# An antibody Fv against a putative methyltransferase

The target was a putative S-adenosylmethionine-dependent methyltransferase from Lactobacillales, possibly just one domain of it. The site combined strand residues with neighbouring loops, offering both charged and hydrophobic surface.

Target sequence: MANLDLQFADKRKYDHVLDIGVGNGATTKYISTHFFCNSIIGIDISEKAIEQAKTKNLENNIRFEKRDIKETQYPSESFELICAFQNHFHWEDLHQSFLEIKRIMSKDGILL

Starting antibody: VH: QVQLVESGPGRVKPSQTLSLTCTVSGDSISESLRYWNWIRQPAGKELEWIGRINSLGVTLYNPSLKSRVTISVDRSKNEFSLTLNSVTAADTAVYFCGRNRKYNTLAYWGQGTLVTVSS VL: AIQMTQSPSTLSASVGDRVTITCRASQDVDKYLAWYQQKPGKAPKLLIYDADKLQSGVPTRFSGSGSGTEFTLTISSLQPDDFASYYCQQYLSGTTFGRGTKVEIK

The two are predicted to dock like this:
Amino acid sequence: MANLDLQFADKRKYDHVLDIGVGNGATTKYISTHFFCNSIIGIDISEKAIEQAKTKNLENNIRFEKRDIKETQYPSESFELICAFQNHFHWEDLHQSFLEIKRIMSKDGILL
Amino acid sequence: QVQLVESGPGRVKPSQTLSLTCTVSGDSISESLRYWNWIRQPAGKELEWIGRINSLGVTLYNPSLKSRVTISVDRSKNEFSLTLNSVTAADTAVYFCGRNRKYNTLAYWGQGTLVTVSS
Amino acid sequence: AIQMTQSPSTLSASVGDRVTITCRASQDVDKYLAWYQQKPGKAPKLLIYDADKLQSGVPTRFSGSGSGTEFTLTISSLQPDDFASYYCQQYLSGTTFGRGTKVEIK
């Protein structure tokens, strides 16, 4: 389970939220019930995981897409909250993944 | 300077589908995760938020209209649109398109277009 | 859905008056409340966001206050340009507008 930092205790609402490595969709559901989120995008490289996550999360403001975190093609400075709860990175993957996360995170954005 | 212009037919017959387009200039729908909104206002009455869409296709609709509403984007034309099915006289209103500042705070509005539902 | 109750529905005032408009939310909306001005035949104009923050280009005679369920819009010295309708909007969960307050010349 993601560790809630004291800096996050003050905010109940996030504009655009990205959930990386959605698995079966449980963490996406947790995020949607813990915060007011205008939109949540869940991504995973596994098509099977995306299909399973869709069955678990039926809210209109939640969307699941098959995407690689190393090159998401989302606009820069888009996400106010990025969650990466269960990801396994190789050294090369980690560096490229962090560069892409930094690019798409808004200036006031937070990574969990 | 962001500009939004609504276009579509001014009159729609009952039970038909209302379709409107908002043309965006001075901003790109695809360059950032903005919310592109539709809002309506019957003559002399309250503002009613219809729904919104972002550039990735994530929507949220007013629950009272959800069963009849579709909002979509056309990135190649830099437009977004509203479809409202099975209209009645109660759907007569001025329709505005809008873009957010942050969250659902609407800093940019079109001038509005009147749609009358009548036989 | 979160309901917004706005009062008064109509307010008569003279140039120079201090005007206060109130908006009450049916549940706690934190600071996620905005105020809009609308003149007849025109689109609404954003005045205040996050309860008390002034939108760029809005005169400083406009101010907002409150949090939770009770909010006010204040015009410190009413000007001729300020005769209009004013709407509050919650945006914590979805979005809901108040029914409006028409500020009329006395």

Every structure and outcome here comes from prediction, and no affinity was measured. Antibody residues carry H: for the heavy chain or L: for the light, while target residues have no prefix. Numbering runs sequentially along each chain and follows no antibody scheme. Each candidate was made from, and compared with, the baseline, meaning the best design up to that point.

## CDR-H1 near His16

The prediction for H:L33M was weaker binding. H:Leu33 had rested against His16, Pro75, Ser78 and Phe79. Methionine kept the backbone hydrogen bond to His16 but lost touch with Pro75 and Phe79, so its flexible, unbranched chain perhaps fitted this patch less well.

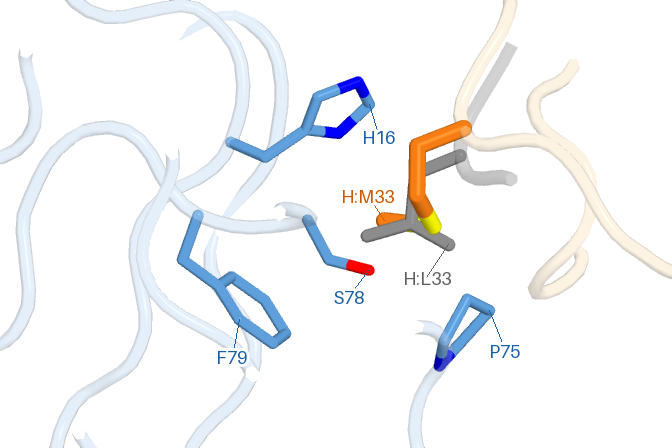
H:L33M beside His16, Pro75, Ser78 and Phe79, with the old side chain gray, the new one orange and target residues blue. Throughout, dashed lines are the polar contacts of just the one model drawn; the text counts only contacts that most of the models share.

Predicted affinity after H:L33F/L:S93V stood about level with the baseline. Phenylalanine reached Asp15 and Ser106 but gave up Pro75 and the backbone bond to His16. L:Val93 lay against Phe36, as serine had. Gains and losses may have cancelled, and neither change was kept.

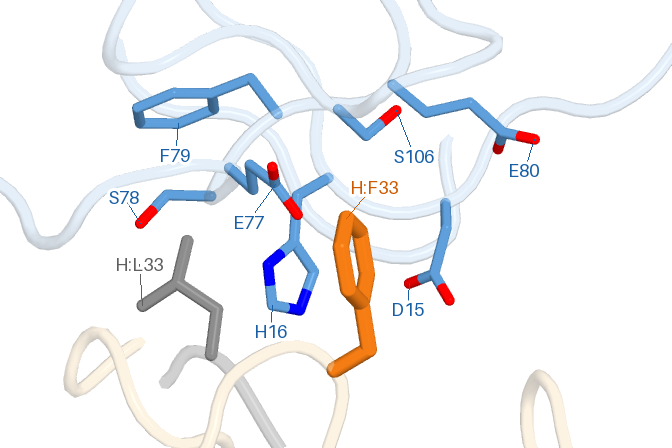
H:L33F with Asp15, His16, Ser78, Phe79 and Ser106.

## CDR-H2, CDR-H3 and CDR-L3

Carrying H:G57A/L:L92P, the antibody was predicted to bind far more weakly, and no reliable complex emerged. The backbone of H:Gly57 had bonded to Arg63, while L:Leu92 had made a backbone bond to Lys13 and lain against Lys13 and Phe36. Alanine restricts the turns available to glycine, and proline stiffens a loop and lacks an amide hydrogen. Either could have been responsible.

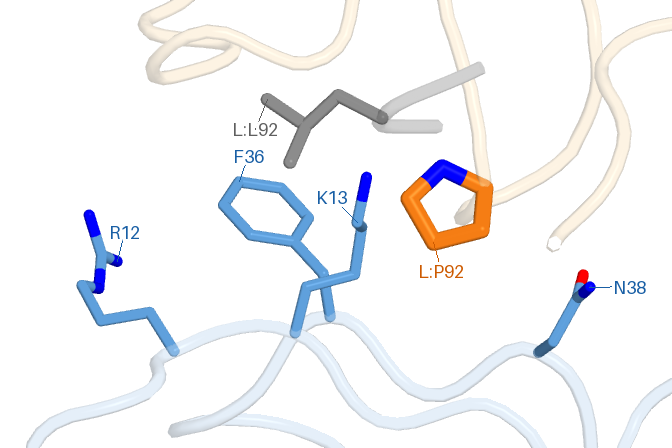
L:L92P with Arg12, Lys13, Phe36 and Asn38.

Consider H:Y103K, which greatly worsened predicted binding. H:Tyr103 had spread across Lys13, Tyr14, Asp15 and Glu80, hydrogen-bonding to Glu80 and, through its backbone, to Asp15. Lysine formed salt bridges with Asp15 and Glu80 but came close to the positive Lys11. Those attractions apparently could not offset the repulsion and the loss of a broad ring.

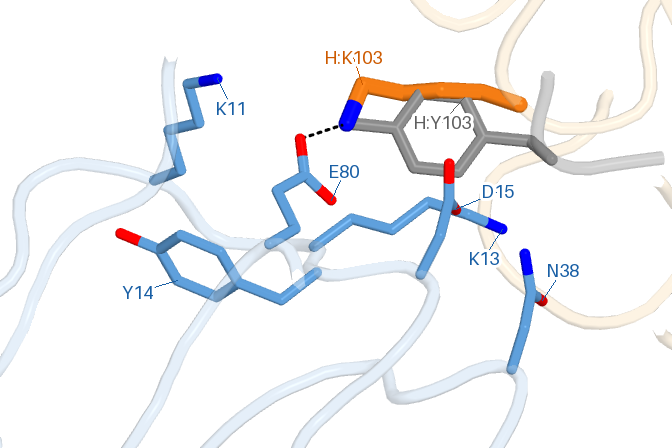
H:Y103K among Lys11, Lys13, Tyr14, Asp15 and Glu80.

The expectation for H:L56F was stronger binding. Phenylalanine preserved leucine's contacts with Ile41 and Tyr74 and its backbone bond to Arg63, while extending to Pro75 and Phe79. The larger ring probably filled this hydrophobic patch better. Nearby, H:Asn54 bonded to Ser39 and H:Thr59 paired backbones with Asn61, although H:Leu33 withdrew from His16 and Phe79. This candidate became the baseline.

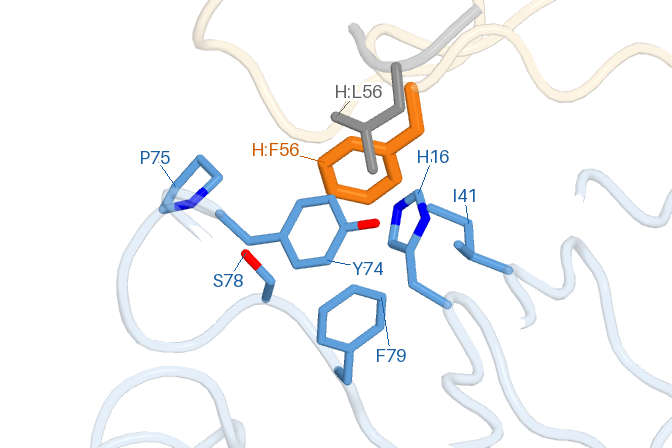
H:L56F with Ile41, Tyr74, Pro75 and Phe79.

Modelled affinity after H:Y103N/L:Y91D fell below the new baseline. Asparagine only grazed Asp15, where tyrosine had covered Lys13, Tyr14 and Asp15. L:Asp91 retained the backbone bond to Lys13, but H:Tyr35 lost its bond to Ser39. Reduced coverage at H:103 was a plausible cause, though the paired changes could not be separated.

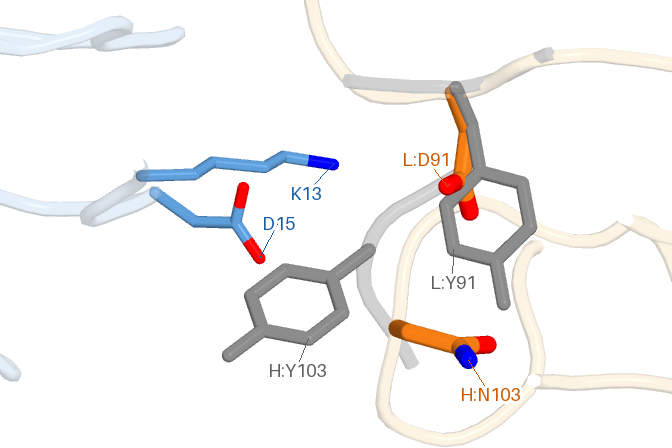
H:Y103N/L:Y91D near Lys13 and Asp15, with the old binder superimposed on the new pose.

## CDR-H1 and its surroundings

With H:Y35F, the antibody formed a much weaker predicted interaction than the baseline. The ring still touched Asp15, His16, Asn38 and Ser39, but the hydrogen bonds to Asp15, His16 and Ser39 vanished. Because only a hydroxyl had been removed, this comparison pointed directly to that group. A ring placed among polar residues can leave them shielded from water with no replacement partner.

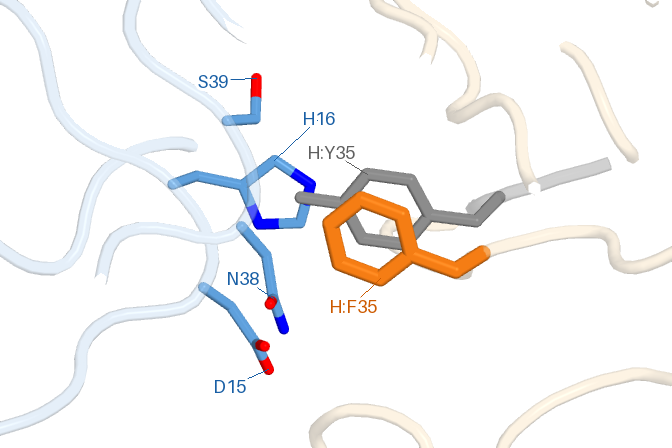
H:Y35F against Asp15, His16, Asn38 and Ser39.

Next came H:L33Y, which worsened computed binding. In this baseline, leucine rested only on Ser78. Tyrosine left it and merely brushed Glu65 and Arg67, and the backbone pairing of H:Thr59 with Asn61 disappeared. The ring seemed to find no useful seat.

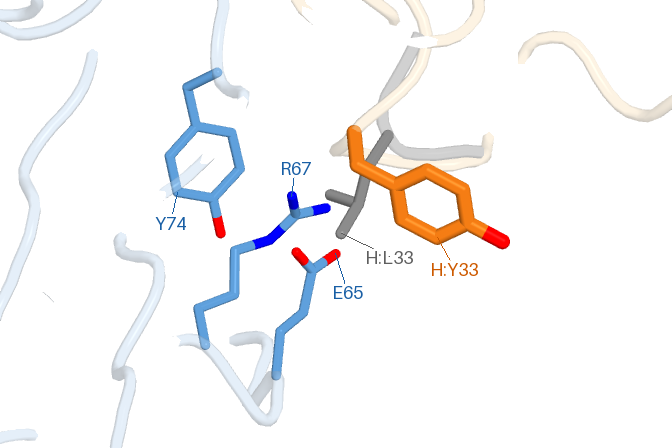
H:L33Y near Glu65, Arg67 and Tyr74, with the old binder superimposed on the new pose.

## The strand residues and adjoining loops

The forecast for H:L60N/H:Y103L was a large loss of binding, with no dependable pose. H:Leu60 had lain against Asn61, and H:Tyr103 along Lys13 to Asp15. Losing the ring fitted the earlier results at H:103, but the more polar side chain at H:60 might also have contributed.

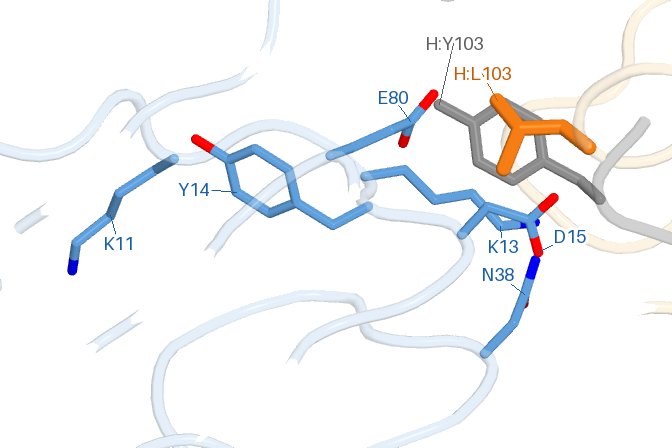
H:Y103L with Lys13, Tyr14, Asp15 and Glu80.

Expected affinity after H:Y35F/H:L60N lay far below the baseline, and the antibody's placement was again uncertain. Removing the hydroxyl that served Asp15, His16 and Ser39 had already been very costly alone. This candidate therefore said little about replacing the leucine beside Asn61.

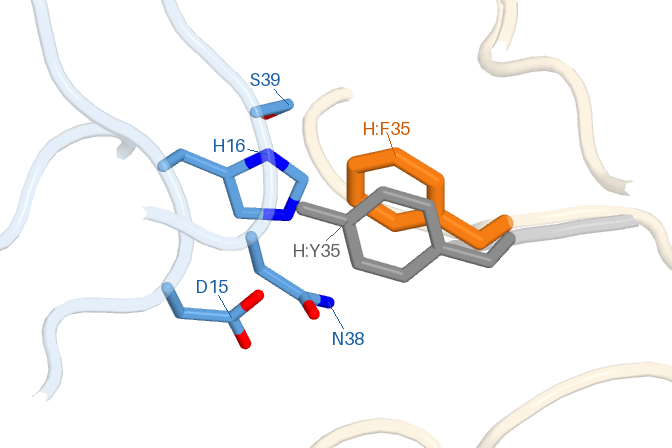
H:Y35F by Asp15, His16, Asn38 and Ser39, with the variant superimposed on the earlier pose.

Bearing H:V58G/L:S93W, the antibody made a far weaker predicted interaction and had no trustworthy pose. H:Val58 had sat on Ser39, Asn61 and Arg63, and glycine offered no side chain to cover them. Tryptophan added considerable bulk where L:Ser93 had met Phe36. A gap, crowding or both could explain the result.

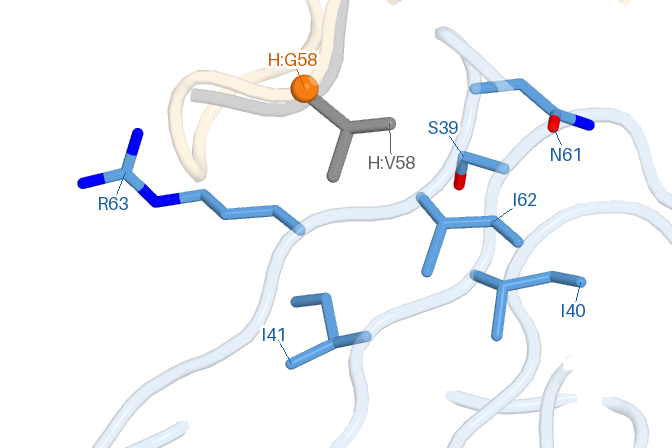
H:V58G over Ser39, Ile41, Asn61 and Arg63, with the variant superimposed on the earlier pose.

Consider H:Y103K again, now alongside H:Phe56, where it sharply reduced predicted binding. Lysine traded the ring's coverage of Lys13, Tyr14 and Asp15 for a salt bridge to Glu80, and again approached Lys11. Agreement across both backgrounds suggested that a positive charge was a poor substitute for tyrosine here.

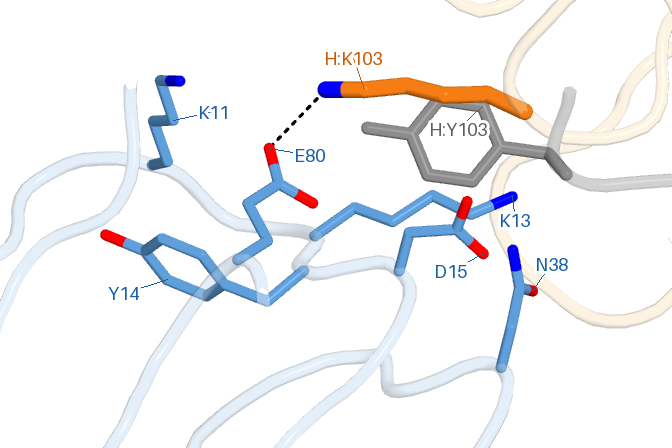
H:Y103K with Lys11, Lys13, Tyr14, Asp15 and Glu80.

## The heavy-chain loops around His16

The prediction for H:L33K/H:N100D was tighter binding. Lysine left Ser78 and only skimmed His16 and Glu77, while H:100 made no lasting target contact before or after. Elsewhere, H:Leu60 settled against Asn60, the backbone of H:Tyr61 bonded to Asn60, and the framework residue H:Lys66 bonded to the backbone of Leu58.

Some contacts went, including H:Tyr35 with Ser39, H:Phe56 with Phe79 and H:Tyr103 with Lys13. The changed residues' own contacts did not explain the gain, which may have reflected a shift in the antibody's seating. Neither change could be credited alone, and both entered the baseline.

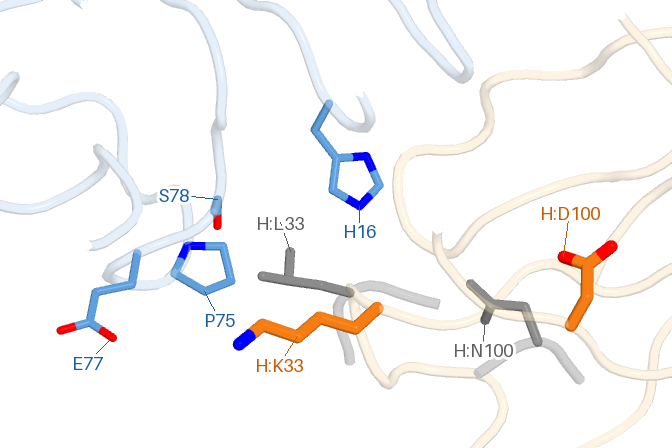
H:L33K/H:N100D with His16, Pro75, Glu77 and Ser78.

Computed affinity after H:Y35H/H:N54Y stood far below that baseline. Histidine kept the bond to Asp15 but lost tyrosine's bond to His16 and its contact with Asn38. H:Tyr54 lay against His16, Asn38 and Ser39, giving up asparagine's bond to Ser39. Extra bulk apparently could not replace well-placed hydrogen bonds, although each change's share was unknown.

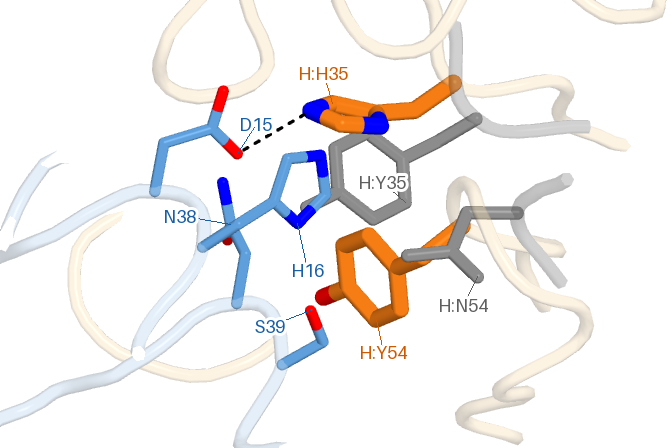
H:Y35H/H:N54Y among Asp15, His16, Asn38 and Ser39.

Carrying H:S32P, the antibody roughly matched the baseline in predicted binding. Serine and proline both made a backbone hydrogen bond to His16, so the side chain seemed to matter little. The change was not kept.

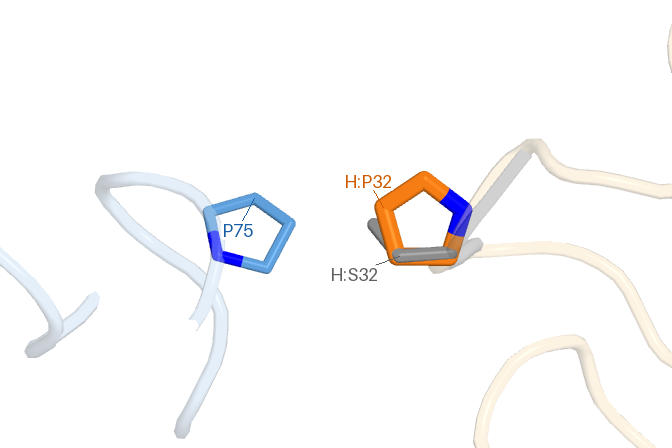
H:S32P near Pro75.

## The interface as a whole

The best design carried H:L33K/H:L56F/H:N100D. It was predicted to bind far better than the starting antibody, and its interface was modelled with confidence.

Final antibody: VH: QVQLVESGPGRVKPSQTLSLTCTVSGDSISESKRYWNWIRQPAGKELEWIGRINSFGVTLYNPSLKSRVTISVDRSKNEFSLTLNSVTAADTAVYFCGRDRKYNTLAYWGQGTLVTVSS VL: AIQMTQSPSTLSASVGDRVTITCRASQDVDKYLAWYQQKPGKAPKLLIYDADKLQSGVPTRFSGSGSGTEFTLTISSLQPDDFASYYCQQYLSGTTFGRGTKVEIK

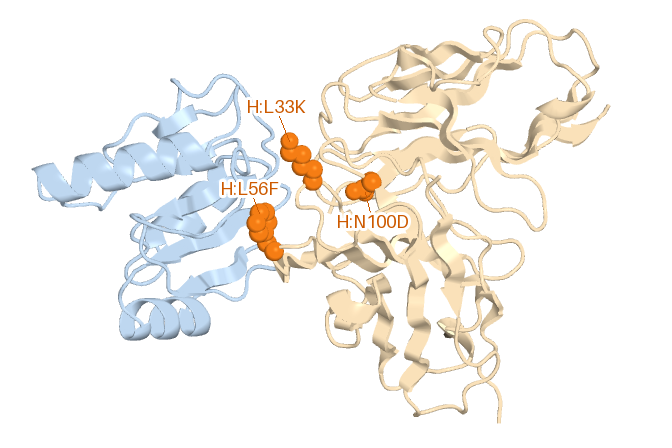
The whole final complex, with the target pale blue, the binder pale orange and side chains that differ from the start as orange spheres.

The predictions favored matching each side chain to the local surface. At H:56 they preferred phenylalanine to leucine against Ile41, Tyr74 and Pro75. At H:35 they favored tyrosine, whose hydroxyl served Asp15 and His16. They also favored keeping H:Tyr103, since every candidate replacing it fared worse, although it had no clear target contact in the final model.

Other contacts were less directly tested. H:Asn54 bonded to Ser39, H:Val58 covered the strand residues, and H:Lys66 reached Leu58 and Asn60. Salt bridges joined H:Lys102 to Glu80 and L:Asp30 to Arg12, while CDR-L3 held Lys13 and Phe36. H:Lys33 and H:Asp100 were supported only as a pair.

The predictions argued against removing the H:35 hydroxyl, placing lysine at H:103 near Lys11, or putting methionine or tyrosine at H:33. They also advised caution with H:G57A, H:V58G, H:L60N, H:N54Y, L:Y91D, L:L92P and L:S93W, each seen only in an unfavorable pair.